# Designing a Minibinder Against a Csu Type Fimbrial Protein from *Collimonas*

The target is a Csu type fimbrial protein from *Collimonas*; the sequence shown may be one domain of it.

Target sequence: MAPCSHTQSPAAWPAARYRRHVLCIFLLLLQLAARDGRADTGDILVRVIVEGGCTIVDSGELNFGVLNPASGNPATATGTVSYWCAKGTPYTIQLGNGENYDAGKGLRQMMQEGGSGTLPYALQEPPGNPYIGNGPTPPDTFQMVATVRAEDVRNAPAAAYRDNLVITIEP

Starting binder, 65 residues: MKIKKVEFGETLLDEDENGNEIYVFIVYLFFEDEDHPNPKYILPIVMAKDKKEYEEKKEYYKSLV

This is the structural model for those sequences.
Amino acid sequence: MAPCSHTQSPAAWPAARYRRHVLCIFLLLLQLAARDGRADTGDILVRVIVEGGCTIVDSGELNFGVLNPASGNPATATGTVSYWCAKGTPYTIQLGNGENYDAGKGLRQMMQEGGSGTLPYALQEPPGNPYIGNGPTPPDTFQMVATVRAEDVRNAPAAAYRDNLVITIEP
Amino acid sequence: MKIKKVEFGETLLDEDENGNEIYVFIVYLFFEDEDHPNPKYILPIVMAKDKKEYEEKKEYYKSLV
């Protein structure tokens, strides 16, 4: 991409300066349009592993949808798991670190599809371990919240980002 | 349905594109429900533009008990 050119030392506002500004504005608009024309997305697929005495009813994914770098806000996603454990059975819920965990930084992250870019996320754990099974009627639920900082969205290359999160319900 | 207890999750400190702070935090709203042995709750996600608003919003949620 060629820079705006100057023919001479700085001076008053000649016609050449005007044309240079218009060219720079046009190039900037092209870059903004190119970035605005790409959709960043984020999705964390949730797999729930239940052990004996418990049964999965339904699981949600943590879907950020379109990640908008221009929004200036963090992205959030919520997920709900519906399940039951045999009445009176104590159990725990454990959230995995996902498939793309950065152990050096201690960060869960989504991975760019078809690339090596990453997008960190925070995952809020369900409260109240340990739990007690209530049987199937009604099923129990727990909720998860994942958050991506706006700073991280702005710094990530435009792409689809994904992670696979394993959650274990253990009697 | 009545709110029995309020707790706060981890607070994420973030920045908008202009470098202004954003506080993001999760609120646990626990409900009275004696039909179920496990706590029932919902998880509002709350944002605040600065520390003052963050503290004010935390006090608001505490007042719901």
């Amino acid at each position: 991409m060629a820079p705006c050119s100057h023919t001479q030392s700085p001076a008053a506002w000649p016609a050449a300066r005007y044309r240079r500004h218009v060219l720079c504005i046009f190039l900037l608009l092209l870059q903004l349009a190119a970035r605005d024309g790409r959709a960043d997305t984020g999705d964390i697929l949730v797999r729930v592993i239940v052990e004996g005495g418990c049964t999965i009813v339904d699981s949600g994914e943590l879907n950020f949808g379109v990640l908008n770098p221009a929004s200036g806000n963090p992205a959030t996603a919520t997920g709900t798991v519906s399940y039951w454990c045999a009445k009176g059975t104590p159990y725990t819920i454990q959230l995995g670190n996902g498939e793309n965990y950065d152990a050096g930084k201690g960060l869960r992250q989504m991975m760019q599809e078809g690339g090596s870019g990453t997008l960190p996320y925070a995952l809020q754990e369900p409260p109240g371990n340990p739990y007690i099974g209530n049987g199937p009627t009604p099923p129990d639920t727990f909720q998860m919240v994942a958050t991506v900082r706006a700073e991280d969205v702005r710094n990530a290359p435009a792409a689809a980002y994904r992670d696979n999160l394993v959650i274990t319900i253990e009697p | 349905m009545k709110i029995k207890k309020v707790e706060f999750g981890e607070t994420l400190l973030d920045e908008d594109e202009n470098g202004n702070e954003i506080y993001v935090f999760i609120v646990y709203l626990f409900f009275e429900d004696e039909d179920h042995p496990n706590p029932k709750y919902i998880l509002p996600i709350v944002m605040a533009k600065d520390k003052k608003e963050y503290e004010e919003k935390k006090e608001y949620y505490k007042s719901l008990v």

Structures and outcomes alike are computed: each effect is read from a structure prediction model's view of the interface, and no experiment has confirmed any of them.

## The First Strands and the Tyr41 Side

The first design, built on the starting binder as the current lead, carries p.Glu10His + p.Tyr41Trp + p.Ile42Asn + p.Met47Tyr. In the lead, Glu10 makes a backbone hydrogen bond to target Gln124, Tyr41 packs on target Pro127 and hydrogen-bonds to the backbone of Gln143, and Met47 packs on Pro74. Ile42 has no steady contact. In the event of these four mutations, affinity for the target will probably decrease, by a large margin, and the lead stays. The model finds no dependable placement for the new side chains. Trp is bulkier than Tyr and may not fit the same site, but the four changes cannot be separated.

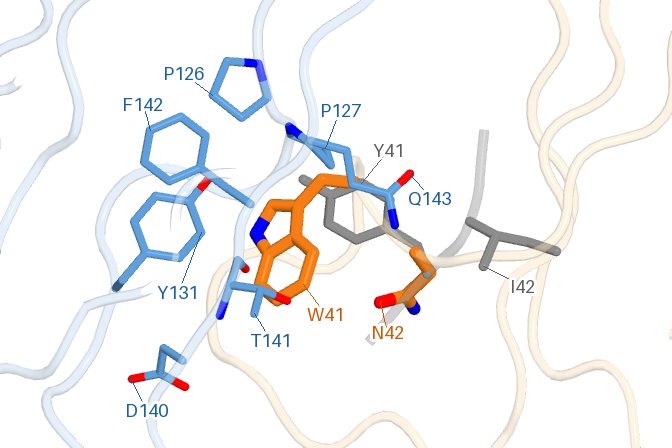
The binder mutations p.Tyr41Trp and p.Ile42Asn laid onto the earlier design's pose, near target Pro127, Asp140 and Gln143, with old side chains gray, new ones orange and target residues blue. These views use one predicted model apiece and draw its polar contacts as dashes; the text goes by what most predictions agree on, which may be fewer bonds.

The next design has p.Asp14Gln + p.Glu17Arg. Asp14 packs on target Arg149 and Ala150 and hydrogen-bonds to the backbone of Ala150; Glu17 only grazes Arg154. The pair is predicted to have essentially no effect on binding, so the lead is unchanged. Gln14 keeps the packing but loses the hydrogen bond, while Arg17 gains packing on Ala70 and a hydrogen bond to its backbone. Elsewhere, Tyr41 picks up Gln143, while Leu12 loses Arg149 and Ile22 loses Pro74. Gains and losses plausibly offset each other.

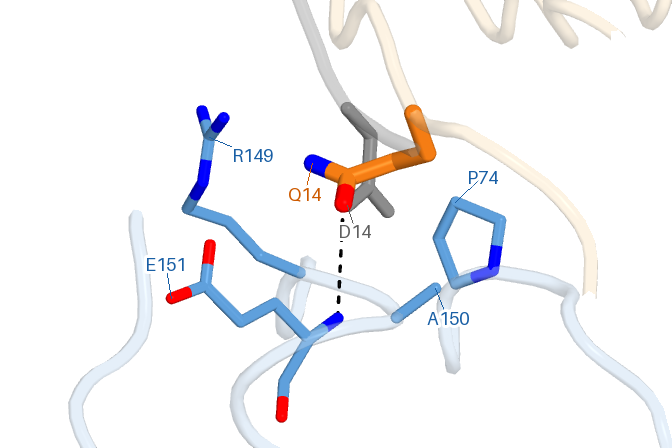
The binder mutation p.Asp14Gln beside target Arg149, Ala150 and Glu151.

Consider p.Asp14Lys + p.Asp16Glu + p.Glu17Leu + p.Val24Leu. Asp14 has the contacts just described, Asp16 and Glu17 lie at the fringe near Arg154, and Val24 packs on Pro74. Binding was evaluated for this combination, which is predicted to hurt binding badly; the lead stays. No reliable pose emerges for the changed residues. Lys14 would put a positive charge near target Arg149, a likely source of repulsion, though the other three changes may share the blame.

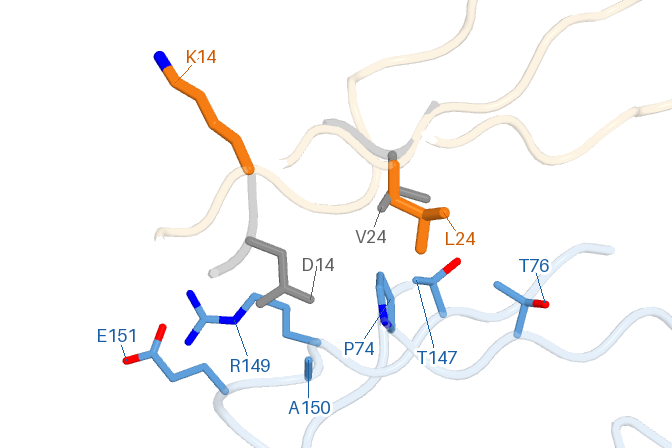
The binder mutations p.Asp14Lys and p.Val24Leu laid onto the earlier design's pose, near target Pro74, Arg149 and Ala150.

## The Loop at 37–38 and the Central Strand

This design carries p.Glu17Asp + p.Ile26Ser + p.Asn38Tyr + p.Ile42Tyr. Asn38 hydrogen-bonds to target Tyr91 and to the backbone of Ile132, and packs on Tyr131. Ile26 packs on Gln124 and Val145; Glu17 and Ile42 contribute little. According to the structural model, the combination decreases predicted binding to the target, and the lead is kept. The new contacts cannot be assigned with confidence. Tyr is much larger than Asn, so it may not preserve the hydrogen bonds made at position 38.

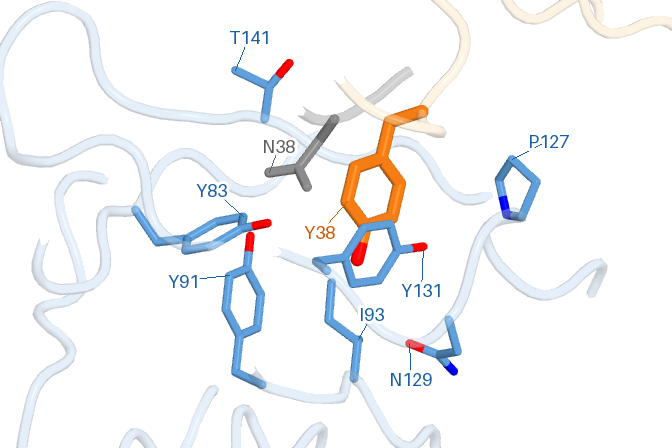
The binder mutation p.Asn38Tyr laid onto the earlier design's pose, near target Tyr91 and Tyr131.

Next come p.Pro37Val + p.Met47Ile. Pro37 packs on target Ile132 and Asn134, and Met47 on Pro74. Given both mutations, the variant is expected to surpass the running best in binding the target, and it becomes the current lead. Val37 keeps Ile132 but not Asn134; Ile47 touches Asn73 as well as Pro74. Tyr41 adds Pro126, while Glu10's backbone hydrogen bond to Gln124 and Ile22's packing on Pro74 disappear. The wider nonpolar contact of Ile47 may help, but neither mutation is isolated.

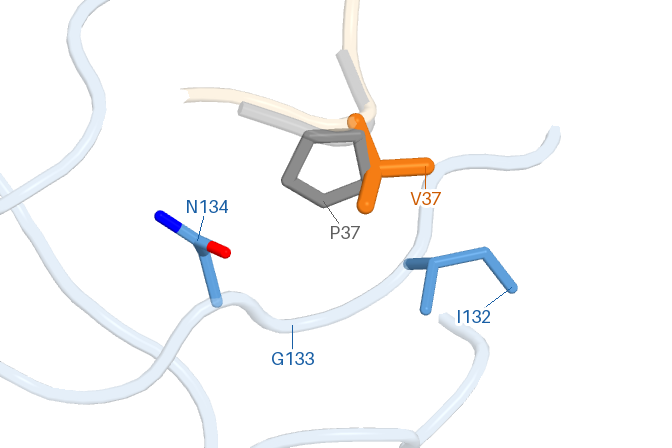
The binder mutation p.Pro37Val beside target Ile132 and Asn134.

## Lysine, Alanine and Tyrosine Near Arg154

Now take p.Glu17Lys + p.Phe31Tyr. Glu17 brushes target Ala70, Ser71, Gly72 and Arg154, and Phe31 has no steady contact. Once both are in the sequence, predicted affinity will be lower, and the lead stands. Lys17 packs on Gly72 and Tyr31 still touches nothing steadily. Asp16 loses its packing on Gly72, and Tyr41 loses its hydrogen bond to the backbone of Gln143. That second loss may contribute; the local contacts alone do not explain the result.

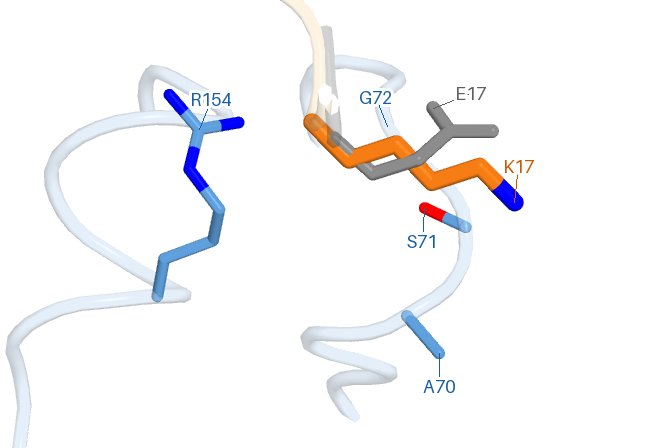
The binder mutation p.Glu17Lys beside target Ala70, Gly72 and Arg154.

Another design combines p.Glu15Ala + p.Glu17Tyr + p.Ile26Leu + p.Ile42Thr. Glu15 makes a backbone hydrogen bond to target Arg154, with its negative charge close to that of Glu151. Ile26 packs on Gln124 and Val145, while Glu17 and Ile42 sit at the margins. In the event of this combination, affinity for the target will probably decrease sharply; the lead remains. The model cannot settle the new residues. Removing the charge at 15 should relieve repulsion, so the contacts do not explain this result.

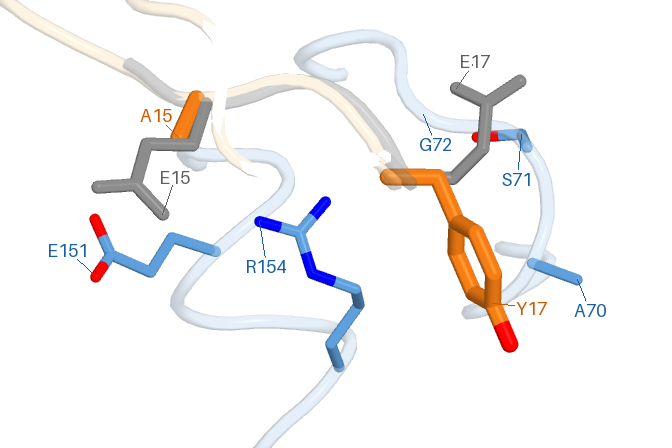
The binder mutations p.Glu15Ala and p.Glu17Tyr beside target Gly72, Glu151 and Arg154.

## The Proline Surface and Leu43

Here the mutations are p.Phe30Tyr + p.Pro39Tyr. Phe30 packs on target Pro127, and Pro39 on Tyr131. The pair is predicted to weaken binding greatly, so neither is carried forward. No trustworthy contacts can be listed for either Tyr. The added polarity at 30 may suit the Pro127 surface less well than Phe does, but position 39 changes at the same time.

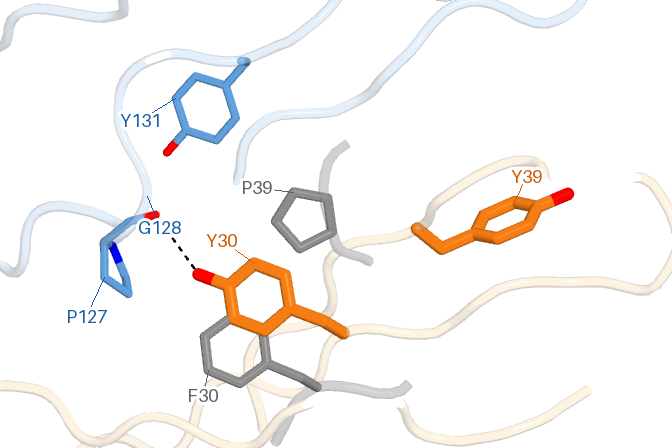
The binder mutations p.Phe30Tyr and p.Pro39Tyr beside target Pro127 and Tyr131.

The same surface is probed by p.Tyr41Lys + p.Leu43Phe. Tyr41 packs on target Pro126 and Pro127 and hydrogen-bonds to the backbone of Gln143; Leu43 packs on Gln143, Met144 and Val145. Binding was evaluated for the pair, which by prediction hurts binding severely, leaving the lead in place. The replacements have no clear position. Lys lacks the aromatic ring that Tyr offers the prolines, a probable part of the loss.

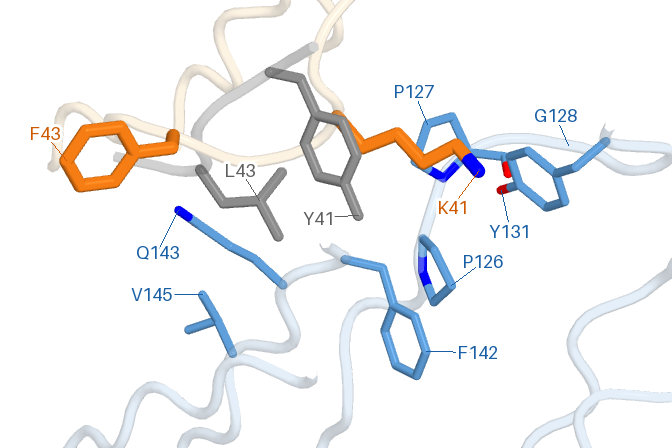
The binder mutations p.Tyr41Lys and p.Leu43Phe laid onto the earlier design's pose, near target Pro126, Pro127, Gln143 and Val145.

In p.Val37Trp + p.Leu43Phe, Val37 starts from packing on target Ile132, and Leu43 from its contacts with Gln143, Met144 and Val145. According to the structural model, the pair greatly decreases predicted binding to the target, and the lead holds. Once more the interface is not confidently resolved. Both new side chains are larger, so crowding is a reasonable suspicion at either position.

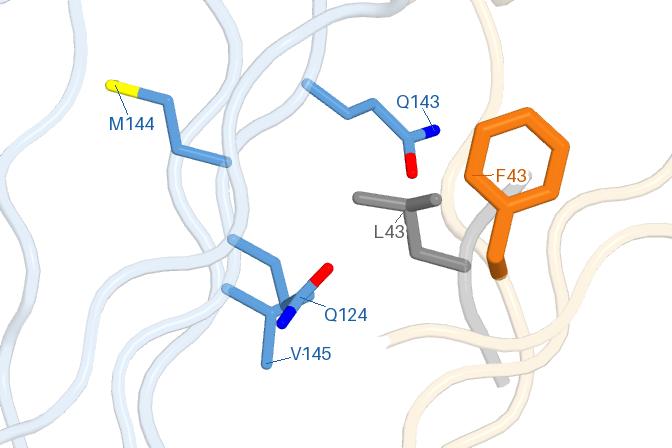
The binder mutation p.Leu43Phe laid onto the earlier design's pose, near target Gln143, Met144 and Val145.

## The Acidic Strand and the Tip at Position 36

Position 14 returns with p.Asp14Glu + p.Glu17Asn. Asp14 packs on target Arg149 and Ala150 and hydrogen-bonds to the backbones of Ala150 and Glu151, despite having a like charge near Glu151. Glu17 makes only glancing contact. Given both mutations, the variant is expected to fall far short of the running best in binding the target, which is retained. The new contacts are unresolved. Glu keeps the charge but is longer, so size may matter here as well as charge.

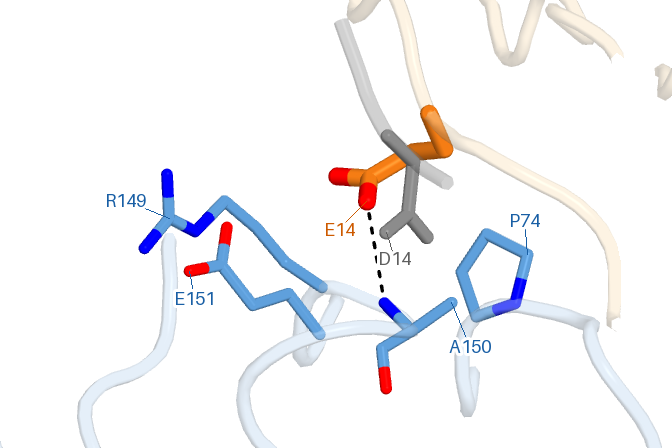
The binder mutation p.Asp14Glu beside target Arg149, Ala150 and Glu151.

The following design has p.Leu13Pro + p.Glu15Lys + p.Glu17Lys + p.His36Tyr. Leu13 skims target Arg149, Glu15 has a backbone hydrogen bond to Arg154 and a like charge near Glu151, Glu17 is peripheral, and His36 lightly meets Asn134, Pro138 and Asp140. Once these are in the sequence, predicted affinity will be higher, and all four enter the current lead. Tyr36 packs on Pro138 and Asp140 and hydrogen-bonds to the backbone of Pro139. Lys15 keeps the backbone bond; Pro13 and Lys17 remain marginal. Leu12 gains Ala122, Asp35 gains Pro138, and Val37 gains a backbone hydrogen bond to Asn134, while Asp16 loses Gly72. The aromatic ring on Pro138 is a likely contributor, though not an isolated one.

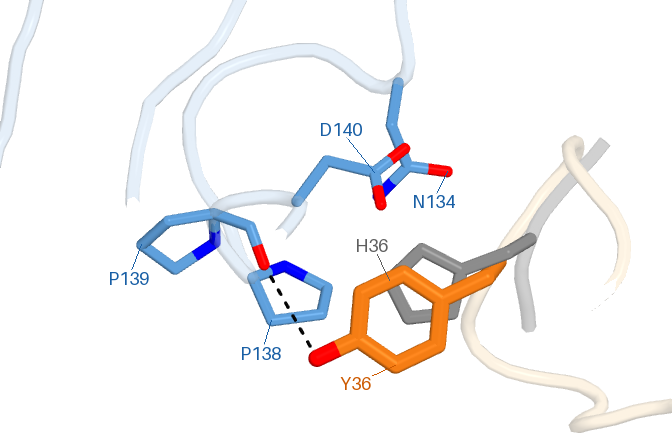
The binder mutation p.His36Tyr beside target Pro138, Pro139 and Asp140.

## The Strand Pair at 26 and 45, and Its Neighbors

Two strand residues change in p.Ile26Thr + p.Ile45Thr. Ile26 packs on target Gln124, and Ile45 on Thr76 and Val145. In the event of both mutations, affinity for the target will probably increase, and the pair joins the current lead. Thr26 hydrogen-bonds to Gln124 and packs on Gln124 and Val145; Thr45 retains only Thr76. Glu10 regains its backbone hydrogen bond to Gln124, Leu12 adds Thr147, and Leu43 adds Met144. Thr26 can pair a polar group with polar Gln124, which may help.

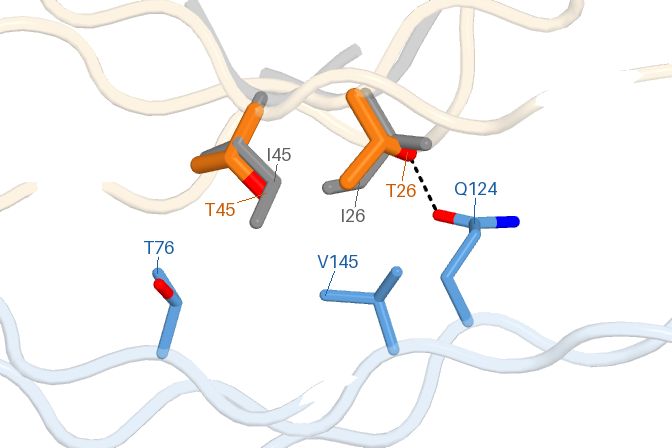
The binder mutations p.Ile26Thr and p.Ile45Thr beside target Thr76, Gln124 and Val145.

Next is p.Asp35Asn + p.Leu43Pro. Asp35 makes a backbone hydrogen bond to target Asn134 and packs on Pro138. Leu43 makes one to Gln143 and packs on Gln143, Met144 and Val145. The pair is predicted to weaken binding greatly, and the lead stays. Asn35 has no steady contact, and Pro43 keeps only Gln143 and Val145. Tyr36 gains Asn134, but Val37 loses its backbone bond to Asn134, Lys40 its hydrogen bond to Thr141, and Tyr41 its packing on Gln143. Proline's limited capacity for backbone hydrogen bonding probably contributes.

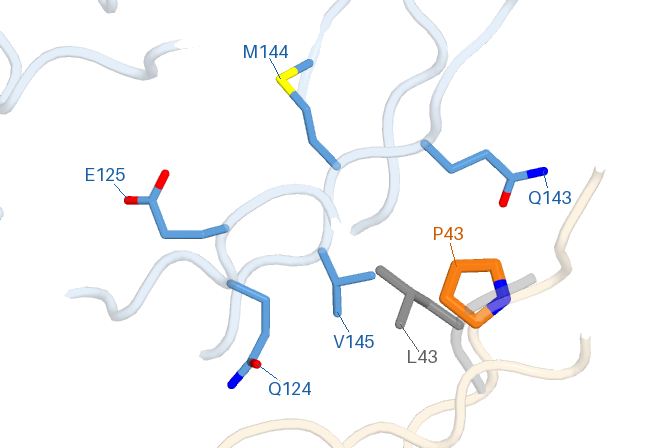
The binder mutation p.Leu43Pro beside target Gln143, Met144 and Val145.

A four-part design carries p.Leu12Ile + p.Pro13Ala + p.Asp14Ser + p.Asp35Gln. Leu12 packs on target Ala122 and Thr147, Pro13 barely meets Arg149, and Asp14 and Asp35 have the contacts already described. Binding was evaluated for the combination, which is predicted to hurt binding strongly, so the lead is untouched. None of the replacements is placed reliably. Ser is smaller than Asp and may cover less of Arg149 and Ala150, but no single change can be blamed.

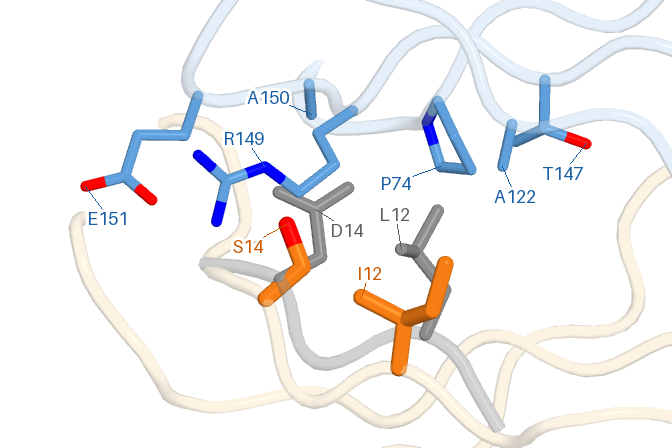
The binder mutations p.Asp14Ser and p.Leu12Ile laid onto the earlier design's pose, near target Ala122, Thr147, Arg149 and Ala150.

With p.Asp16Glu + p.Ile47Val, the starting contacts are Asp16's backbone hydrogen bond to target Arg154 and Ile47's packing on Asn73 and Pro74. According to the structural model, the pair greatly decreases predicted binding to the target; the lead remains. Glu16 keeps its backbone bond, and Val47 keeps Pro74 but loses Asn73, consistent with its smaller size. Lys17 gains Arg154. Farther off, Asp35 loses Pro138, Val37 its bond to Asn134, and Lys40 its bond to Thr141. The local changes look too small to explain so large a drop.

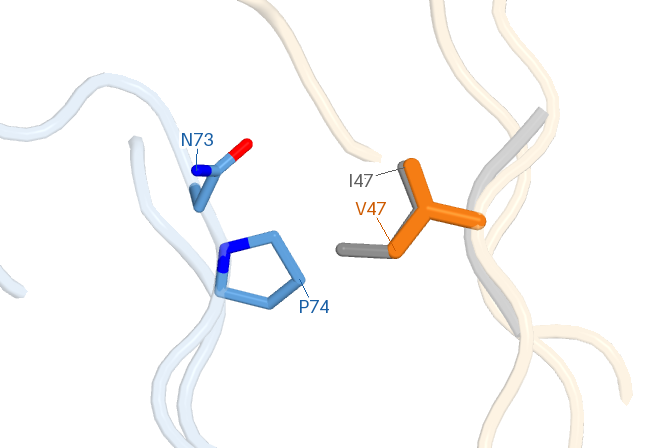
The binder mutation p.Ile47Val beside target Asn73 and Pro74.

Finally, p.Asp16Arg + p.Lys17Arg + p.Phe30Thr + p.Tyr41Lys. Asp16 has its backbone bond to target Arg154, Lys17 packs on Gly72, Phe30 on Pro127, and Tyr41 on Pro127 and Gln143, with a hydrogen bond to the latter's backbone. Given all four, the variant is expected to fall far short of the running best in binding the target. The model offers no firm pose for them. Losing two aromatic rings from the Pro127 surface is a likely factor.

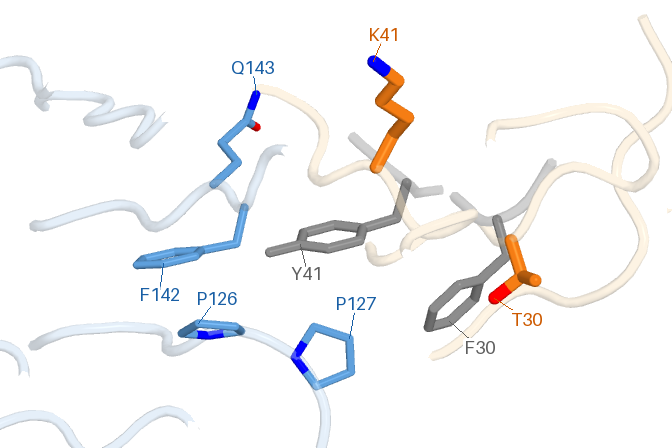
The binder mutations p.Tyr41Lys and p.Phe30Thr laid onto the earlier design's pose, near target Pro126, Pro127 and Gln143.

## The Complete Interface

The overall best is therefore the lead completed by p.Ile26Thr + p.Ile45Thr. It also carries p.Pro37Val, p.Met47Ile, p.Leu13Pro, p.Glu15Lys, p.Glu17Lys and p.His36Tyr, and its predicted binding is far better than the starting design's.

Final binder: MKIKKVEFGETLPDKDKNGNEIYVFTVYLFFEDEDYVNPKYILPTVIAKDKKEYEEKKEYYKSLV

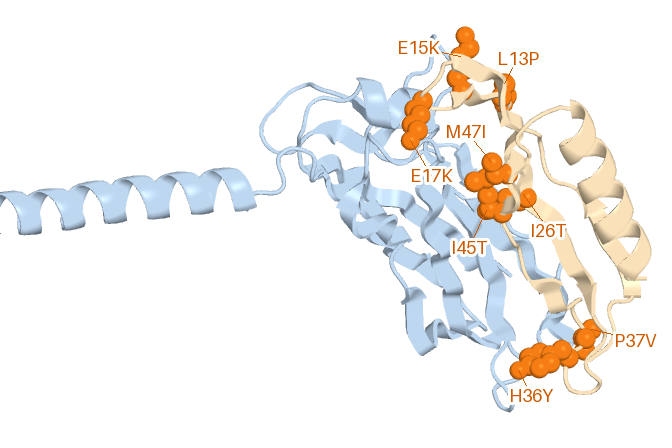
The whole final complex, with the target pale blue, the binder pale orange, and side chains that differ from the start shown as orange spheres.

## What This Target Wants from a Binder

The predictions favor aromatic side chains along the target's prolines: Phe30 and Tyr41 at Pro127, and Tyr36 at Pro138. Aromaticity alone is not enough, since designs with Tyr30 or Trp41 also fall behind. Leu43 looks well matched to Gln143, Met144 and Val145; designs with Phe or Pro there all do much worse.

Medium-sized nonpolar residues are favored at 37 and 47, where Val and Ile sit in the best design, while Trp37, Tyr47 and Val47 appear in losing ones. At 26, Thr beside Gln124 is favored; Ser and Leu appear only in weaker combinations. Asn38 serves the polar site formed by Tyr91, Asp140 and the Ile132 backbone.

Near Arg149, the predictions favor keeping Asp14. Gln is tolerated alongside Arg17, but designs with Lys, Glu or Ser fare much worse. Lys15 avoids a like charge near Glu151, and Lys40 forms a salt bridge with Asp140, though position 40 is never varied. Position 17 gives no clear lesson, because Lys appears in both weaker and stronger designs.

What to avoid, then, is bulk at 37, 38 and 43, loss of the rings at 30 and 41, and proline at 43. Nearly all of this comes from combined mutations, so each point is a hypothesis to test one mutation at a time.